Nanobody design against ribosomal protein uL23

The target is large ribosomal subunit protein uL23 from Nitrososphaeria.

Target sequence: MSKETTTKAAASAAEPKKEAPKKEANATAAPTISMTAEEATSLIIAPYVTEKTFNQIEKENKLAFIVAEKASKKEIIEAIQILYEAEATEVNTTRTIRGKKAFVRFKAPEGARDLATKLGLV

Starting nanobody, numbered sequentially along the chain: QVQLVESGGGPVEAGGSLRLSCAASGRTFGAATMAWFRQAPGKEREFLSVLWWHDGDASIADSVKGRFTMSRDPAKITVYLQMNGLKPEDTAVYYCAAVSAVLEDGPAEPEKYKDWGQGTQVTVSS

Computed backbone of the complex, before any changes:
Amino acid sequence: MSKETTTKAAASAAEPKKEAPKKEANATAAPTISMTAEEATSLIIAPYVTEKTFNQIEKENKLAFIVAEKASKKEIIEAIQILYEAEATEVNTTRTIRGKKAFVRFKAPEGARDLATKLGLV
Amino acid sequence: QVQLVESGGGPVEAGGSLRLSCAASGRTFGAATMAWFRQAPGKEREFLSVLWWHDGDASIADSVKGRFTMSRDPAKITVYLQMNGLKPEDTAVYYCAAVSAVLEDGPAEPEKYKDWGQGTQVTVSS
Repeated sequence: MSKETTTKAAASAAEPKKEAPKKEANATAAPTISMTAEEATSLIIAPYVTEKTFNQIEKENKLAFIVAEKASKKEIIEAIQILYEAEATEVNTTRTIRGKKAFVRFKAPEGARDLATKLGLV
Repeated sequence: QVQLVESGGGPVEAGGSLRLSCAASGRTFGAATMAWFRQAPGKEREFLSVLWWHDGDASIADSVKGRFTMSRDPAKITVYLQMNGLKPEDTAVYYCAAVSAVLEDGPAEPEKYKDWGQGTQVTVSS
């Protein structure tokens, strides 16, 4: 009983590449529909401050917010840009029975501290 | 920043009641945490109560618990301090304060609040 054989065909196709994302380049694409300031205000309810989130401002360049339950991470990033003119690089959310919290990391090196100062938190 | 206007103070007899109001307004409303403080002549500013706007929860300082309560009217963007059983020792200027963040730690610390009203005088006669 020899079942043999087919040891080859996969070799040359085994290295699929992932498509390189072609994300650069087309910088002048028409703007997508963006939210209004009123919509952004409905999504970002308030900064959220505890001892831990206060330390994250300095250690992780992050600021925490209470956000609307329906808010997606993309919407939070856009709302932060509209409301505070600050660019976020990462948003993590946690849902709880009492509300949704978002932890926002900023692109600018001291972006969280600068925004916290502007908001009167530090 | 938010502008705060207190009202409702005045003279009152011992044992009486008053309700103070603090209306928030201005170009940008941002009173996520609001609090009442008071300052009697020669004394430091004393924390009385705090309210967190997003869920309406409130906390009252032990020194006035049972006599004072804090509440809000969301439609008017206004908070209230109901004061019952007033005593001469309650004579003070009462201040409303606000900050644009939900303060979980340290809501009794005056330095945590960015916006303050002018204050309203409460004078309790014996």

Every structure and every effect on binding described here comes from computation, not from experiment.

1. The D55L and E104R variant is predicted to engage the target less strongly than the starting design, our initial reference. In the reference, binder D55 in CDR2 only grazes target R98, while E104 in CDR3 lies against target T50 and forms a backbone hydrogen bond with V49. The variant has no reliable pose. Removing two negative charges and adding a positive one near a target arginine may be unfavorable, but neither mutation is tested alone.

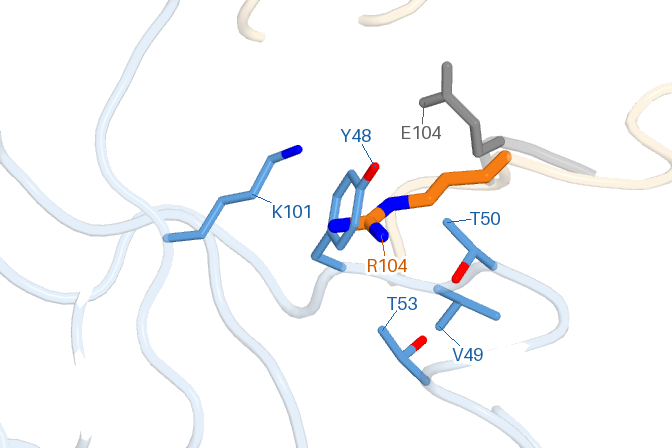
E104R overlaid on the earlier pose near target Y48, V49 and T50, with the old side chain gray, the new one orange and target residues blue. In every panel, a dashed line is a polar contact in that particular model; the text follows the consensus of the predictions, so the two can differ.

2. With V102Y, the predicted grip on the target is looser than before. Binder V102 in CDR3 forms backbone hydrogen bonds with target P47 and V49 and rests against Y48 and I66. With tyrosine, the model cannot place the binder confidently. A likely inference is that the large ring does not fit while the backbones stay paired.

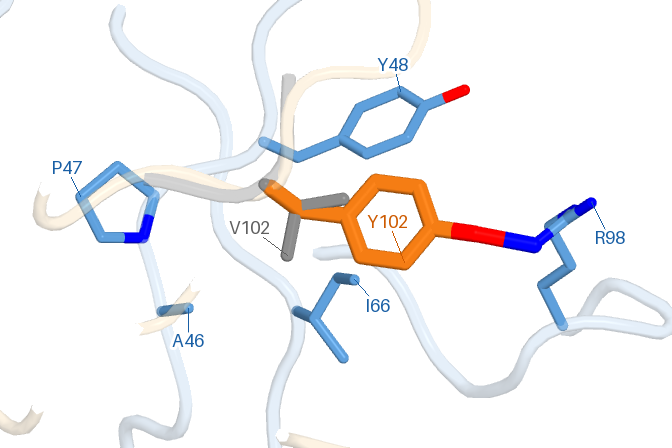
V102Y beside target P47, Y48 and I66.

3. The binder is changed by A32I and S100Q, and predicted binding is impaired. Binder A32 in CDR1 just brushes target A46, and S100 in CDR3 hydrogen-bonds to the backbone of target L119. Both replacements are larger and could crowd the interface, but no dependable pose emerges to show this. The starting design remains the reference.

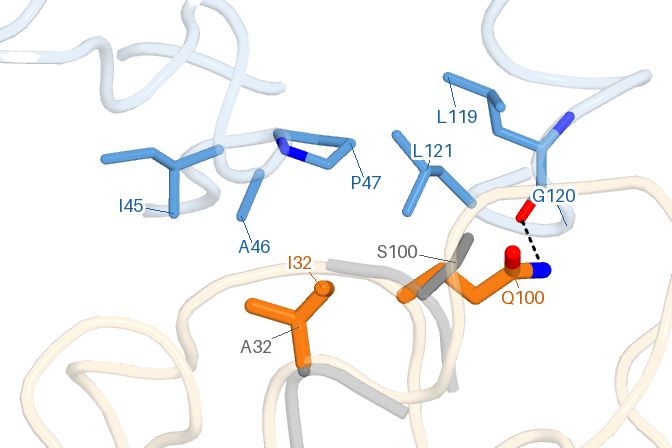
S100Q and A32I with target residues including A46 and L119.

4. For A101Y with E104D, the computed consequence is a large gain in binding. Binder A101 in CDR3 touches target P47 and V49; tyrosine keeps these contacts and also reaches L121. Binder D104 gives up the glutamate's contacts with target V49 and T50, but packs against and hydrogen-bonds to Y48 and forms a salt bridge with R98. The ring plausibly covers more hydrophobic surface while the shorter acid positions its charge better. Both mutations share the credit and enter the new reference.

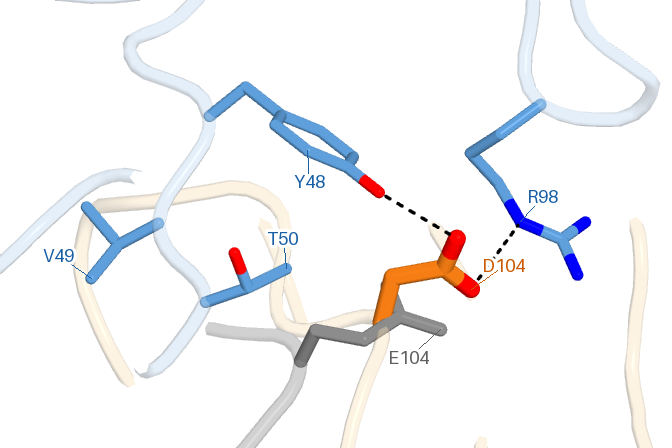
E104D among target Y48, V49, T50 and R98.

5. W52E and D57W, applied together in CDR2, yield a much looser predicted binder. In the reference, binder W52 packs against target R98 and D57 forms a salt bridge with it. Afterwards, E52 hardly reaches the arginine and W57 offers only packing. The pose shifts, and binder H54 and V102 also lose contact with R98. The loop still has a tryptophan and an acid, which suggests that their placement matters.

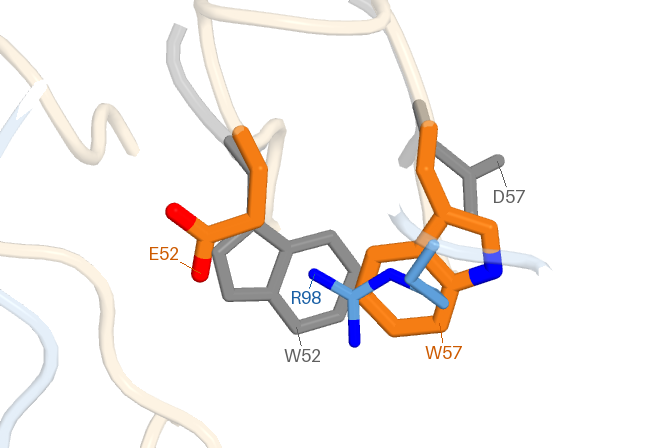
D57W and W52E around target R98.

6. When W52Q and D55S are introduced, the modelled complex is much weaker and has no trustworthy pose. The reference meets target R98 with both the ring of binder W52 and a salt bridge from D55. Aromatic rings and carboxylates are good partners for arginine, and these neutral polar replacements supply neither. Their separate effects are unresolved.

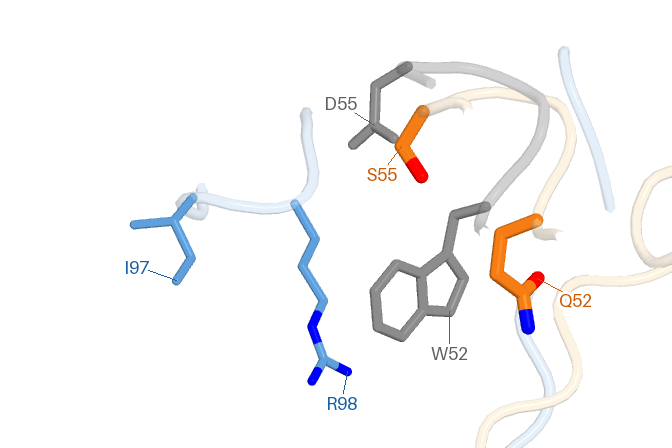
W52Q and D55S near target I97 and R98.

7. The D104N variant is expected to engage the target far less strongly than the reference. Binder D104 packs against and hydrogen-bonds to target Y48 and pairs its charge with R98. Asparagine has nearly the same shape but is neutral, and the variant cannot be positioned with confidence. This single substitution points to the carboxylate itself as important.

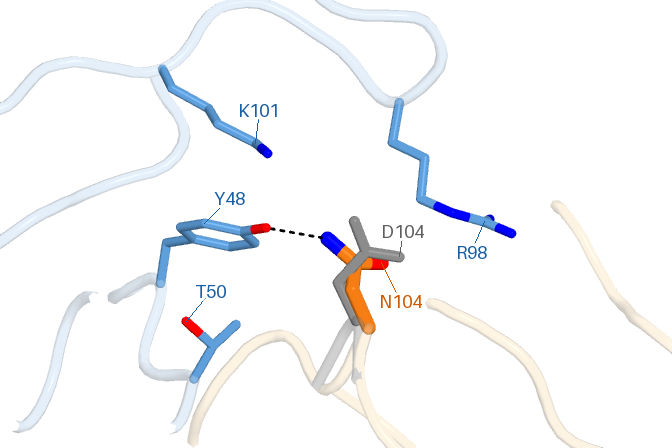
D104N with target Y48, T50 and R98.

8. The Y101L variant's predicted grip is far looser than before. Binder Y101 spans target P47, V49 and L121, whereas leucine gives no well-defined complex. Hydrophobicity alone is evidently insufficient; the reach and flat face of tyrosine probably suit this patch better than a branched side chain.

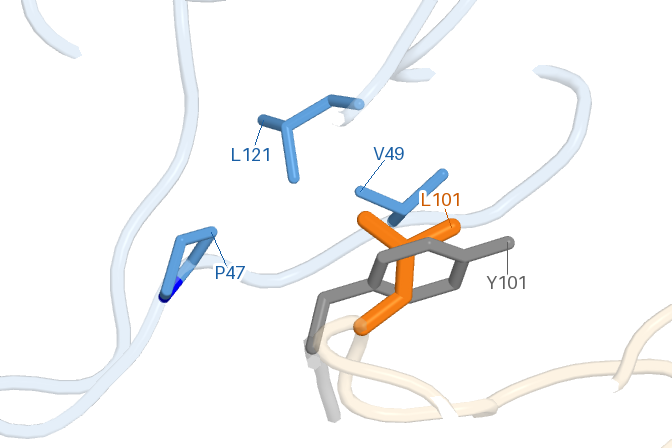
Y101L overlaid on the earlier pose, with target P47, V49 and L121.

9. The binder is changed by D55L and P107V, and predicted binding is enhanced. Binder L55 replaces a salt bridge to target R98 with packing, while CDR3 position 107 has no persistent target contact before or after. Binder D104 gains a backbone hydrogen bond with target V49 and packing against R98, although H54, D57 and V102 lose their R98 contacts. Better seating of D104 may outweigh these losses, but we cannot assign the gain to either mutation. Both are carried into the new reference. Notice that D55L also appears in candidate 1, with a different partner and the opposite outcome.

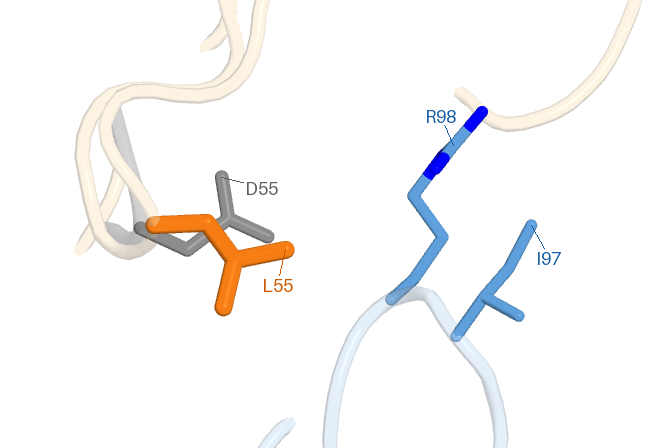
D55L beside target I97 and R98.

10. W52D with D105T brings a large predicted loss in complex formation. In the reference, binder W52 lies against target R98, and D105 in CDR3 contacts T50 and hydrogen-bonds to the backbone of E51. The variant's pose is uncertain. Every replacement of W52 so far accompanies a large loss, consistent with a need for its ring, though each comes with a second mutation.

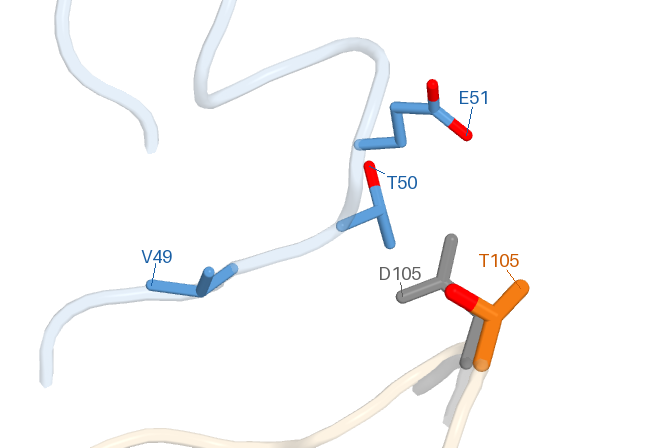
D105T overlaid on the earlier pose, with target V49, T50 and E51.

11. A31M and D104F yield a far looser binder in the prediction, with no credible pose. Binder A31 in CDR1 has no stable target contact, whereas D104 engages target Y48, V49 and R98. Phenylalanine can make neither a salt bridge nor a side-chain hydrogen bond, so D104F is the likelier cause, although A31M may contribute.

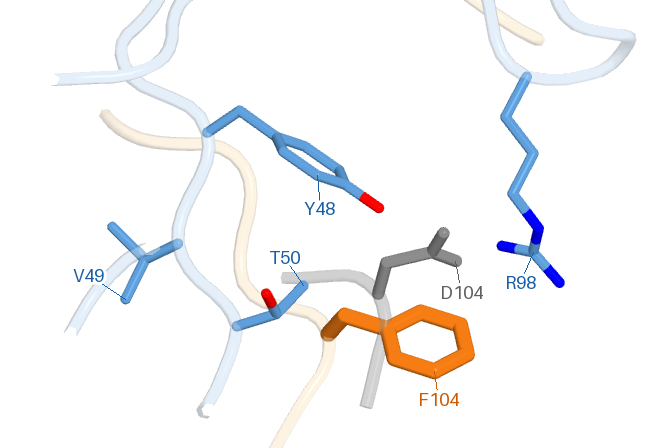
D104F among target Y48, V49, T50 and R98.

12. When Y101V and V102M are introduced, the predicted complex is much weaker, and its geometry is unresolved. Valine at binder position 101 is probably too short to span target P47, V49 and L121 as tyrosine does. At 102, a long, flexible methionine replaces the compact residue that sits on target Y48 and I66. Either change could unsettle the neighboring backbone hydrogen bonds.

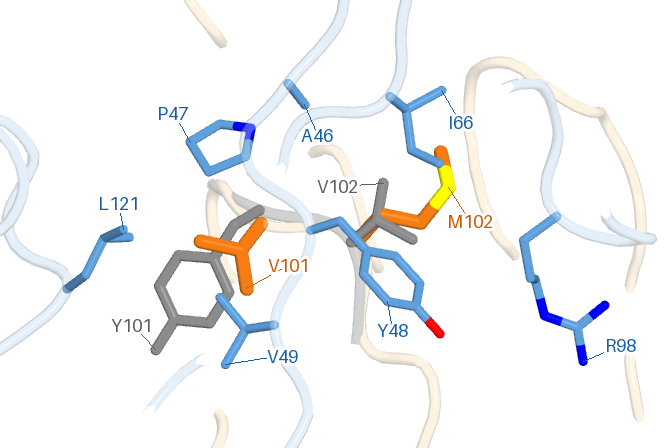
V102M and Y101V overlaid on the earlier pose, with target P47, Y48, V49, I66 and L121.

13. The D104Y variant is predicted to engage the target much less strongly than the reference. Tyrosine can hydrogen-bond, but it is bulky and lacks the charge with which binder D104 meets target R98. No convincing pose results. As with asparagine, a polar group appears to be no substitute for the small acid beside target Y48.

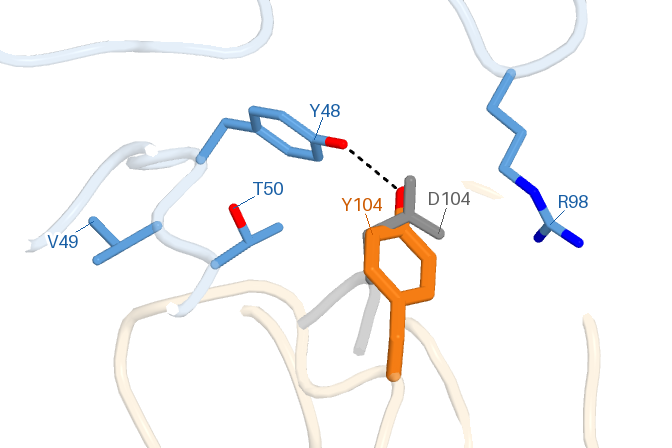
D104Y with target Y48, V49, T50 and R98.

14. With L55I and D104R, the modelled grip is much looser than before, and the binder finds no settled position. Binder L55 and D104 both contact target R98 in the reference. Isoleucine changes only the branching at 55, but arginine at 104 puts a positive charge where the salt bridge was. Repulsion is a reasonable inference, in keeping with candidate 1, though L55I is not tested separately.

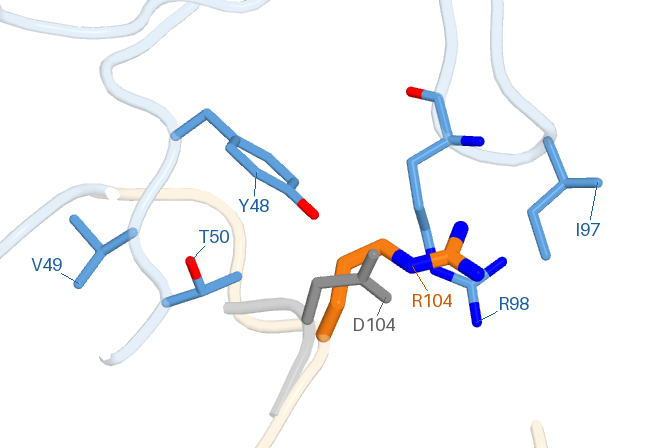
D104R overlaid on the earlier pose, near target Y48, V49 and R98.

15. The binder is changed by F29Y and L103W, and predicted binding is severely impaired. Binder F29 in CDR1 skims target I45 and A46, while Y29 keeps no regular contact. In CDR3, W103 packs against target V49 just as L103 does, but neighboring binder D104 loses its packing on Y48 and its backbone hydrogen bond with V49. The larger ring may displace the loop, although F29Y could share responsibility.

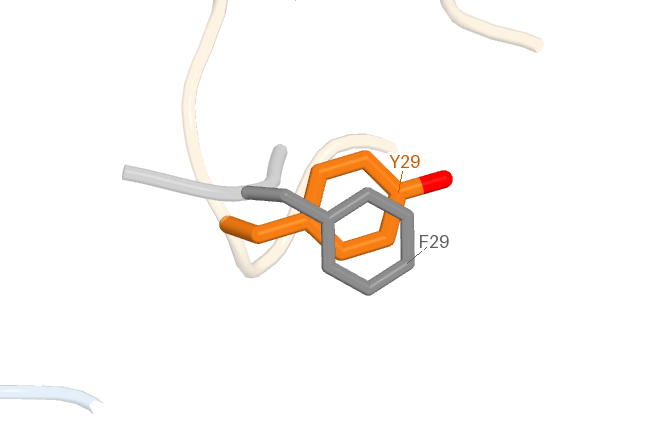
F29Y, with no target residue near enough to be drawn.

16. For V102W with K114Y, the computed consequence is a large loss of binding. Binder K114 in CDR3 only lightly touches target G120, whereas V102 pairs with the target backbone and packs against Y48 and I66. The variant lacks a reliable pose. Tryptophan probably overfills the site, as inferred for tyrosine in candidate 2, but the effect of K114Y is unknown.

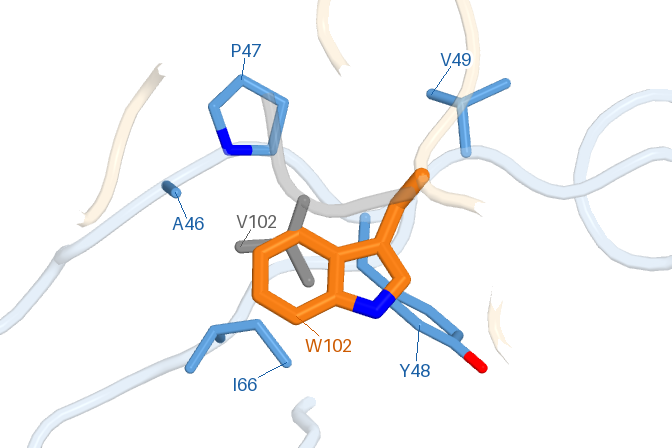
V102W near target A46, P47, Y48, V49 and I66.

17. V102I yields a tighter predicted binder. Binder I102 preserves the backbone hydrogen bonds with target P47 and V49 and the packing on Y48 and I66, and it also reaches A46. Elsewhere, binder D57 regains its salt bridge with target R98. Isoleucine keeps valine's beta branching, which favors an extended backbone, and adds just one carbon. It appears to fill spare room without the disruption suspected for tyrosine, methionine or tryptophan. This candidate becomes the reference.

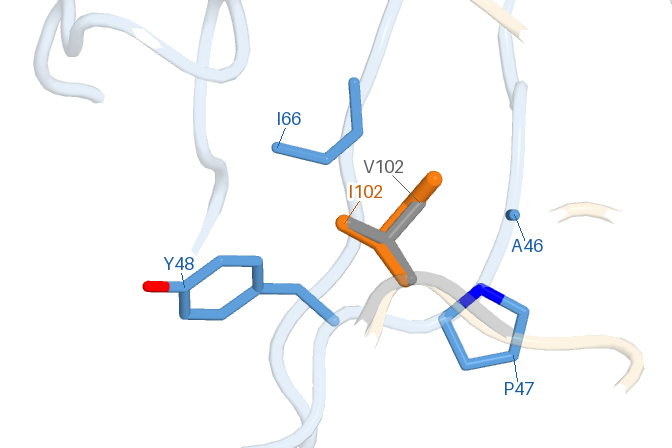
V102I among target A46, P47, Y48 and I66.

The best design overall carries D55L, A101Y, V102I, E104D and P107V. It is predicted to bind far better than the starting nanobody, and its interface is modelled with confidence.

Final sequence: QVQLVESGGGPVEAGGSLRLSCAASGRTFGAATMAWFRQAPGKEREFLSVLWWHLGDASIADSVKGRFTMSRDPAKITVYLQMNGLKPEDTAVYYCAAVSYILDDGVAEPEKYKDWGQGTQVTVSS

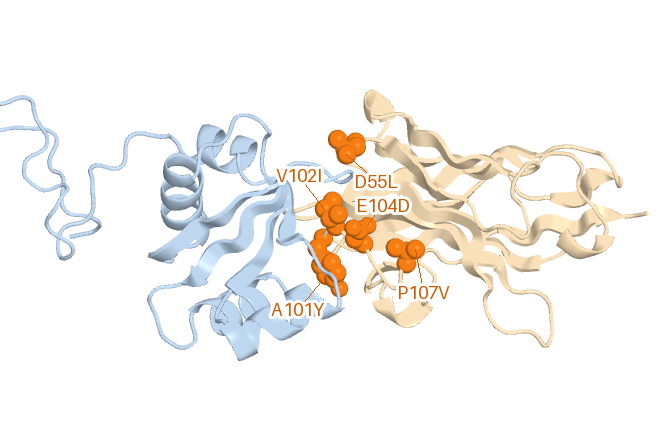
The whole final complex, with the target pale blue, the binder pale orange and the side chains that differ from the start as orange spheres.

The predictions favor a CDR3 that pairs with the target backbone at P47 and V49 and presents closely fitted side chains. Binder position 101 does best with tyrosine, covering target P47, V49 and L121. Position 102 prefers a compact, beta-branched hydrophobic residue, isoleucine over valine, against target A46, Y48 and I66. Position 104 favors aspartate, which hydrogen-bonds to target Y48 and forms a salt bridge with R98. Binder D105 extends the interface to target T50 and E51.

In CDR2, the favored arrangement surrounds target R98 with packing from binder W52 and L55 and a negative charge from D57, while H54 rests on target I45. These preferences are less certain, because every CDR2 mutation is tested alongside another change.

The clearest things the predictions disfavor are a neutral or positive residue at binder position 104, an aromatic ring at 102, and leucine in place of Y101. More tentatively, they argue against methionine at 102, valine at 101, replacing W52 and enlarging L103.